# A minibinder at the strand edge of a thioesterase

The starting design is a 65-residue minibinder that lays its first strand alongside a strand of its target, a thioesterase family protein from Alphaproteobacteria.

Target sequence: MTEPMHLYDAVVLKEWVDFNGHMNDAAYAIPFSRAIDALMDQIGLDAEGRKATNHTLFTLAMQLRFHHEVKEGAPLKVSGQILEIDAKRLRLYQWLRHGETGTLLATCEQLLASIDQTGPKISPFPTEAGAALQKLASDHASFPTPEDAGQGIALKRK

Starting design: DFFFASFDDDDEYVMIINFPPGADDDDFDGEFTEEQQNTGHVTVITTDKDGNTTIREYTLDLPQH

Structure prediction before any mutation:
């Protein structure tokens, strides 16, 4: 497997397609965005964790590349790989595939930030979430870095 | 605005969405306005096989987590 982490399953909805039944480009962002909720659940930022810490994640940027059209009703799978993390941000690469055929439909590279909802303001990850993300990043480092990653979205090094 | 009935094999199509513009800088240390929490600024860049680019821009309602 070249994609270390399954995140999200969906079906192409009627409201996601144009008049010829193909998913429109803006709608491709939706499954990638919803997959972040699944990531948050895995790192202890589920509903309980968000309340306990008053934290969430915000997407700061998404960069999508489109590979294949897909029609209403098609099953979808989103997977991801954590590419970089620091004290308050993470860079995530995601694949959207047809759930039956495995065809790559699109990719998305996201820059995400840890948010103290009191502001809301960018703030360091809560301890548990930060530790979970470090572990995921370490596990994911054994997988190949996508060839097109880091083209426009990257964490600066100190 | 007409979107994909089929993909052109020779063109590249990149969509960039920012919340807000410049937030992807590592020195961004601001707080977020209500608009910034719910609206993405979209830039679509299409590059044909000859290297010519076309740029489209619009906004997208995409709520934060």
């Amino acid at each position: 497997m070249t994609e270390p982490m399954h995140l999200y399953d969906a079906v192409v909805l009627k409201e996601w397609v144009d008049f010829n039944g193909h998913m429109n480009d803006a709608a491709y962002a939706i499954p990638f965005s919803r997959a972040i909720d699944a990531l948050m659940d895995q790192i202890g930022l589920d509903a309980e964790g968000r309340k306990a810490t008053n934290h969430t994640l915000f997407t700061l940027a998404m960069q999508l590349r489109f590979h294949h059209e897909v029609k209403e009703g098609a099953p979808l799978k989103v997977s991801g790989q954590i590419l970089e993390i620091d004290a308050k941000r993470l860079r995530l690469y995601q694949w959207l595939r047809h759930g039956e055929t495995g065809t790559l439909l699109a990719t998305c590279e996201q820059l995400l930030a840890s948010i103290d909802q009191t502001g809301p303001k960018i703030s360091p990850f809560p301890t548990e979430a930060g530790a979970a993300l470090q572990k995921l990043a370490s596990d994911h480092a054994s997988f190949p870095t996508p060839e097109d990653a880091g083209q426009g979205i990257a964490l600066k090094r100190k | 605005d007409f979107f994909f009935a089929s993909f052109d094999d020779d063109d590249e199509y990149v969509m960039i969405i920012n919340f807000p513009p410049g937030a992807d800088d590592d020195d961004f240390d601001g707080e977020f306005t209500e608009e910034q929490q719910n609206t993405g600024h979209v830039t679509v860049i299409t590059t044909d096989k000859d290297g010519n680019t076309t740029i489209r821009e619009y906004t997208l309602d995409l709520p934060q987590h």

Binder residues M15, I17 and F19 form backbone hydrogen bonds with target L64, M62 and L60. At one end of this pairing, binder F3, F7 and Y13 gather around target D25 and F66. At the other, binder F32 rests against target F58, I115, P120 and I122, while the terminal H65 reaches a target helix. Below, residues belong to the binder unless marked as the target's.

All structures here are modeled, so read every binding effect as a prediction, not a measurement.

## The paired strand and the tail

Calculations indicate that I16T+I17R+L60S disfavors complex formation. R17 keeps the backbone bond to target M62, but T16 only grazes target Q63, and S60 loses a faint contact with target A26. Trading hydrophobic strand residues for polar ones may loosen both interface and fold.

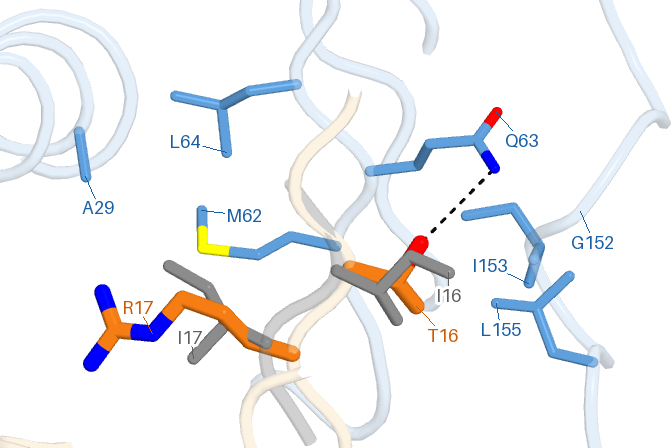
I17R and I16T near target M62, Q63 and L64, with old side chains gray, new ones orange and target residues blue. Throughout, dashed lines are the polar contacts of just the one model drawn; the description keeps to bonds found in a majority of the models.

The thing to know about D26Q+Y58H+H65L is that it greatly weakens the predicted interaction. H65 lies against target S33, I36, M40 and L57 and hydrogen-bonds to target D37 and T56; leucine, with no polar side chain, meets only target M62. Q26 gains bonds to the target backbone around K156, and H58 makes no lasting contact. The lost tail anchor is a plausible cause, though not an isolated one.

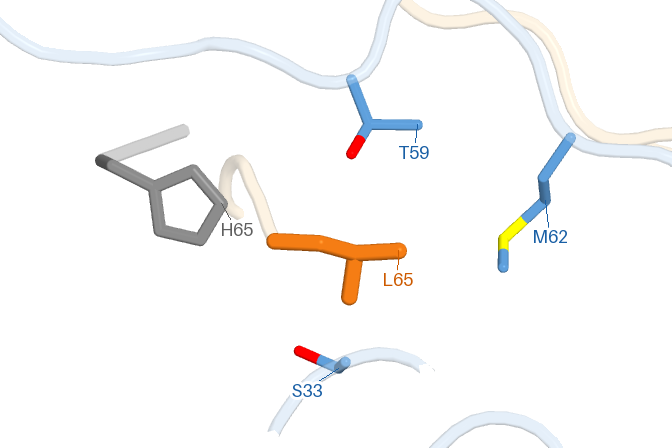
H65L near target S33, T59 and M62, with the old binder overlaid on the new pose.

## The patch around target D25 and F66

For A5L, the direction of predicted binding is essentially level. Alanine brushes target E69, whereas leucine lies against target D25, Y28 and F66. The added contact brings no evident benefit, and the starting design stays.

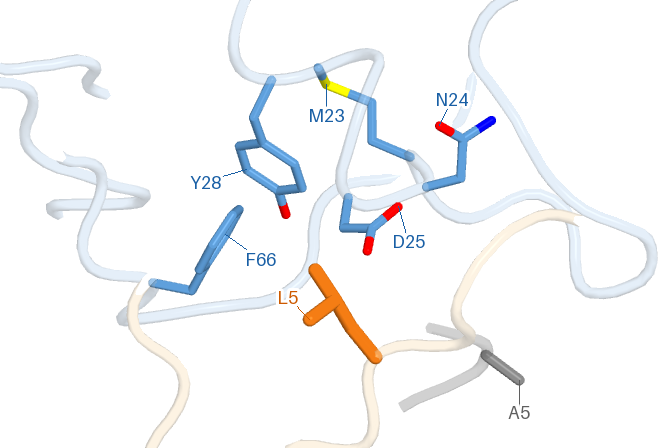
A5L near target D25, Y28 and F66, with the old binder overlaid.

With F4D+F28Y, binding rises, per the model. F4 only skims target D18, N20 and H22, while aspartate hydrogen-bonds to target N20 despite the like charge of target D18. This polar loop may suit a small polar partner. Y28 eases away from target I122, and D26 gains a salt bridge to target R89. The candidate becomes the best design so far.

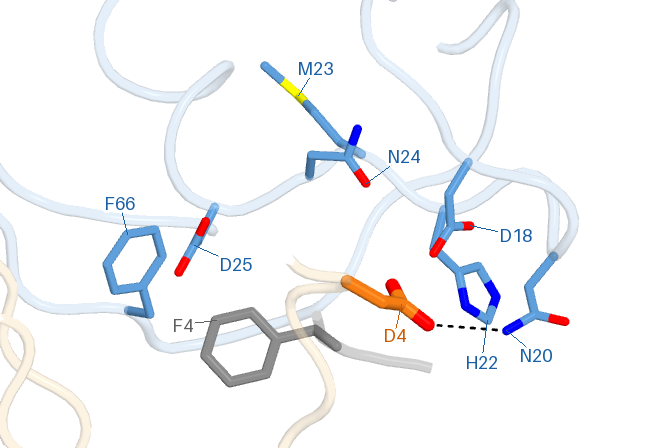
F4D beside target D18, N20 and H22.

On this new background, calculations indicate that A5L disfavors the complex. Position 5 exchanges target Y28 for target D25 and F66, while F3, D4 and Y13 lose hydrogen bonds to target D25, N20 and F66, respectively. Leucine seems to gain its place at its neighbors' expense.

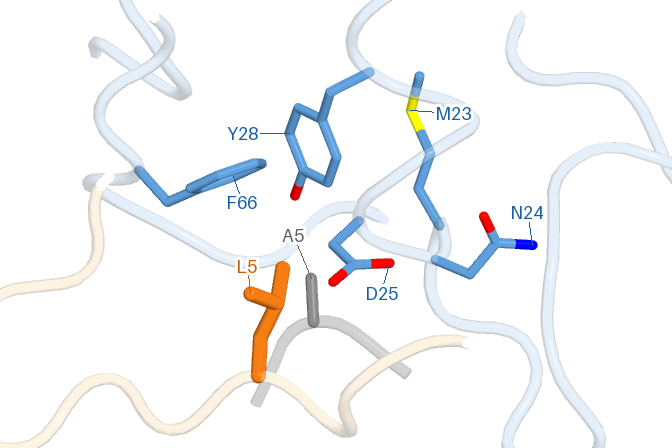
A5L beside target D25, Y28 and F66.

The point about the reversal D4F is that it weakens the modeled interaction. The hydrogen bond to target N20 disappears, and the ring hardly reaches target D25. Because Y28 remains, this candidate isolates a preference for aspartate over phenylalanine at position 4.

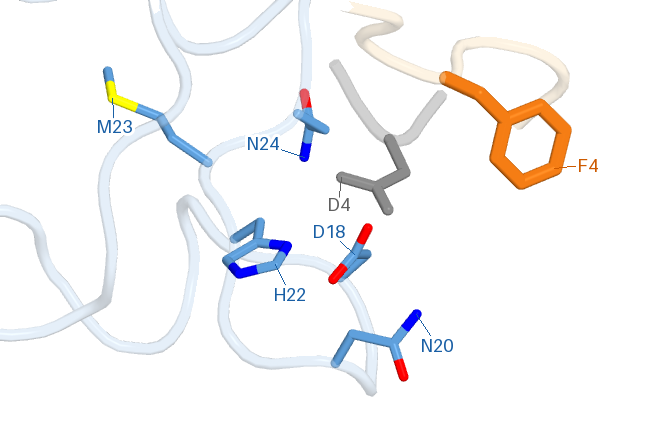
D4F near target D18, N20 and H22.

For E12Y+Y13H, predicted binding points downward. Y12 gains a hydrogen bond to target R65, where glutamate had no stable contact. However, Y13 both packs against and hydrogen-bonds to target D25 and F66, and the smaller histidine keeps only glancing contacts. That loss probably outweighs the gain.

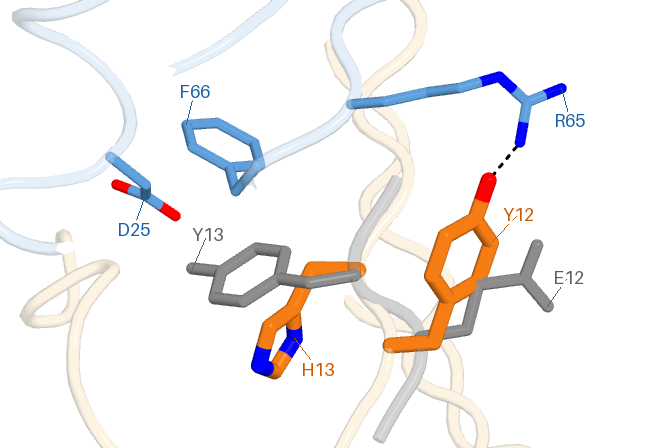
Y13H and E12Y with target D25, R65 and F66.

With F3L+M15D, binding drops sharply, per the model. D15 retains the backbone bond to target L64 but puts a negative charge beside target D25, where methionine supplied neutral packing. L3 also loses F3's backbone bonding to that aspartate. Repulsion is a likely contributor, although the substitutions cannot be separated.

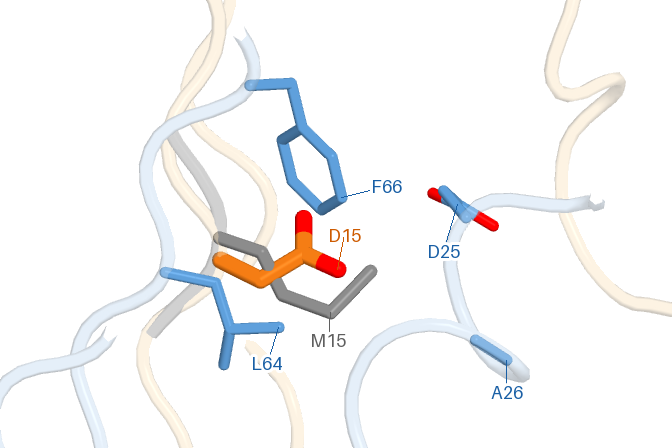
M15D among target D25, A26, L64 and F66.

## The rim of the interface

Calculations indicate that E31A favors complex formation. Both side chains touch target G119. Elsewhere, D27 gains a salt bridge to target K88, while F3 and D4 lose hydrogen bonds to target D25 and N20, which therefore seem dispensable. Removing a charge may let this acidic binder loop settle differently. A31 is carried forward.

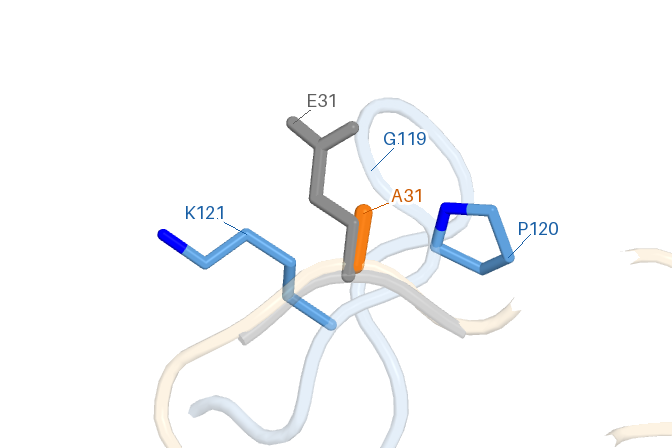
E31A beside target G119, P120 and K121.

The thing to know about F2A is that it weakens the predicted interaction. F2 has no persistent target contact, and alanine gains one with target N24. The cost may be indirect, since M15 leaves target A26 and D27 loses its bridge to target K88.

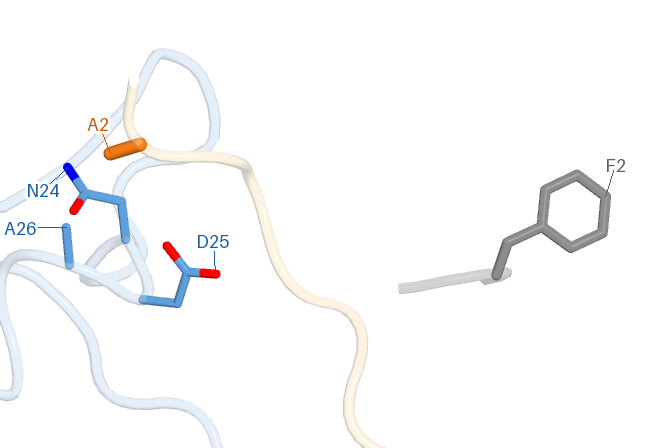
F2A near target N24, D25 and A26, with the old binder overlaid.

For D61E, the computed direction of binding is downward. Neither acid holds a contact with the target, so local interactions do not explain the result. The bridge from D27 to target K88 is again lost.

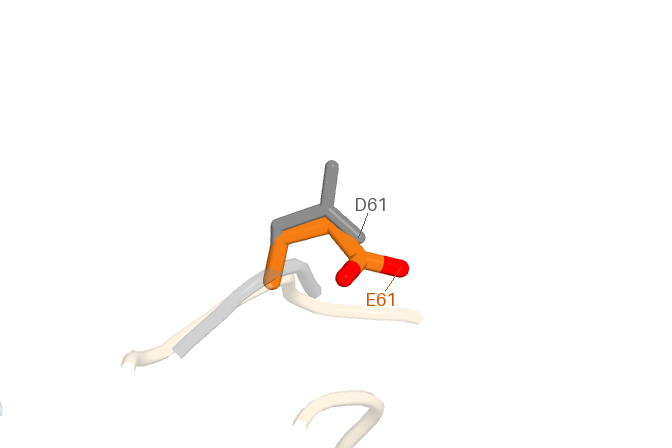
D61E, with no target residue close enough to draw.

## The helix face and surrounding loops

With D11K+V44F+L62F, modeled binding rises. V44 and L62 scarcely reach the target, whereas F44 presses against target D25 and F66, and F62 against target A29, S33 and M62. The larger rings plausibly fill space left open, though neither is tested alone. Position 11 stays clear of the target. F3 gains packing on target D25 and F66 as Y13 releases that aspartate. All three substitutions join the best design so far.

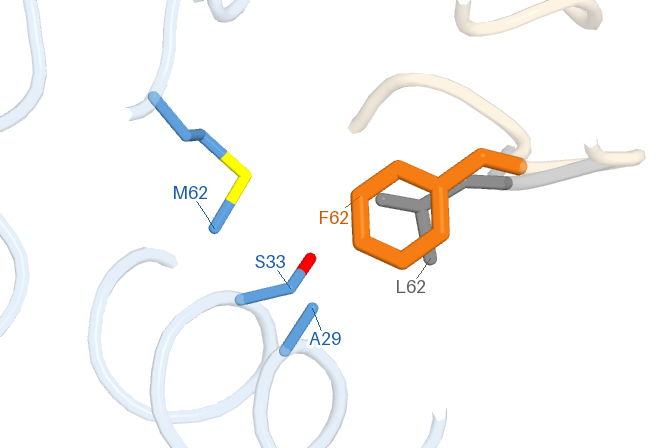
L62F with target A29, S33 and M62.

Calculations indicate that A5P+N18R+F44V disfavors the complex. Proline settles on target D25, Y28 and F66, while positions 3 and 44 lose their packing on target D25 and F66. Position 18 remains marginal. Proline may be a poor replacement for aromatic cover here.

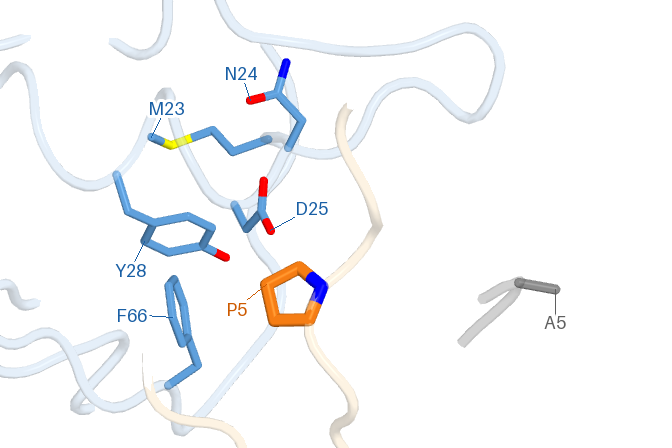
A5P near target D25, Y28 and F66, with the old binder overlaid.

What matters about F3G+G22L+A31R is that it weakens the computed interaction. L22 gains packing on target L60, and R31 bonds to the backbone of target T118 and G119. Against this, glycine removes the ring covering target D25, Y28 and F66, and D27 loses its bridge to target K88. These losses may dominate.

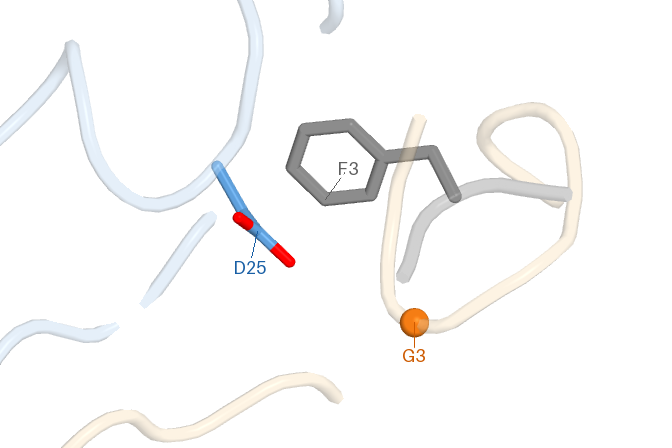
F3G beside target D25, with the old binder overlaid.

For A5L+Q37M, expected binding moves downward. M37 touches target F58 just as glutamine does. Leucine again occupies target D25, Y28 and F66, while F3 loses target F66 and M15 loses target A26. This fits competition for one patch, although M37 may share the cost.

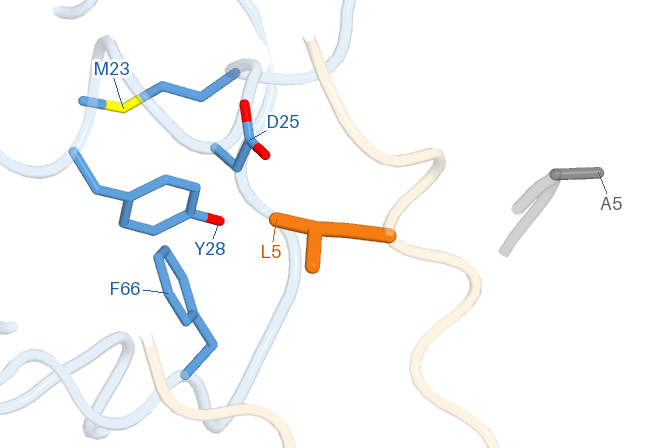
A5L with target M23, D25, Y28 and F66, and the old binder overlaid.

With V14A+D24E+D26E, binding drops, per the model. A14 exchanges valine's contacts with target Q63 and R65 for target I153. E26 still touches target R89 but loses the salt bridge and its contact with target L111, while E24 gains a backbone bond to that arginine. Conserving charge need not conserve geometry, though the smaller strand residue could also explain the decline.

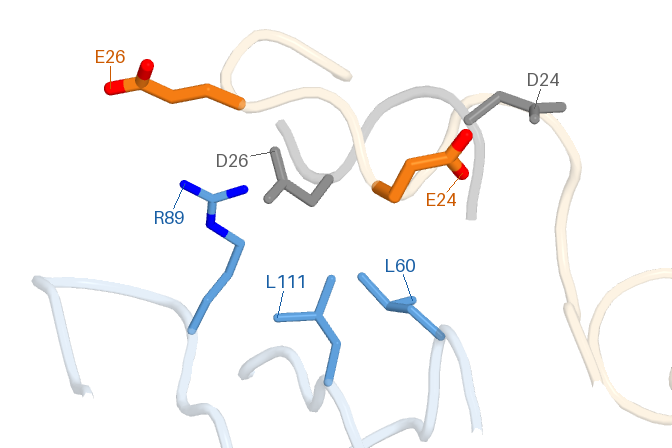
D26E and D24E near target L60, R89 and L111, with the old binder overlaid.

## The interface as a whole

The best design overall carries F4D+D11K+F28Y+E31A+V44F+L62F. It is predicted to bind far better than the start, with a confidently modeled interface.

Final design: DFFDASFDDDKEYVMIINFPPGADDDDYDGAFTEEQQNTGHVTFITTDKDGNTTIREYTLDFPQH

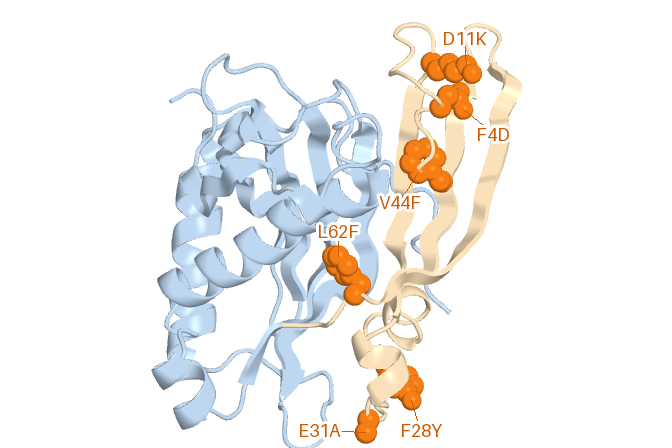
The final complex, with the target pale blue, the binder pale orange and side chains that differ from the start as orange spheres.

The predictions favor a largely hydrophobic segment from Y13 to F19, paired by its backbone with target L60 to F66. Around it they favor aromatic rings at positions 3, 13 and 44 near target F66, and at 62 against the helix face, though this evidence comes from combined substitutions. H65 supplies a polar anchor at target D37, and F7, F19 and F32 provide packing that no candidate tests. At the rim, the models prefer phenylalanine at 2, aspartate at 4 and 61, and alanine at 31, with D26 and D27 facing target R89 and K88.

They argue against an acid at position 15 beside target D25, polar replacements along the paired strand, leucine at the terminus, and extra bulk at position 5, where new contacts tend to displace existing ones.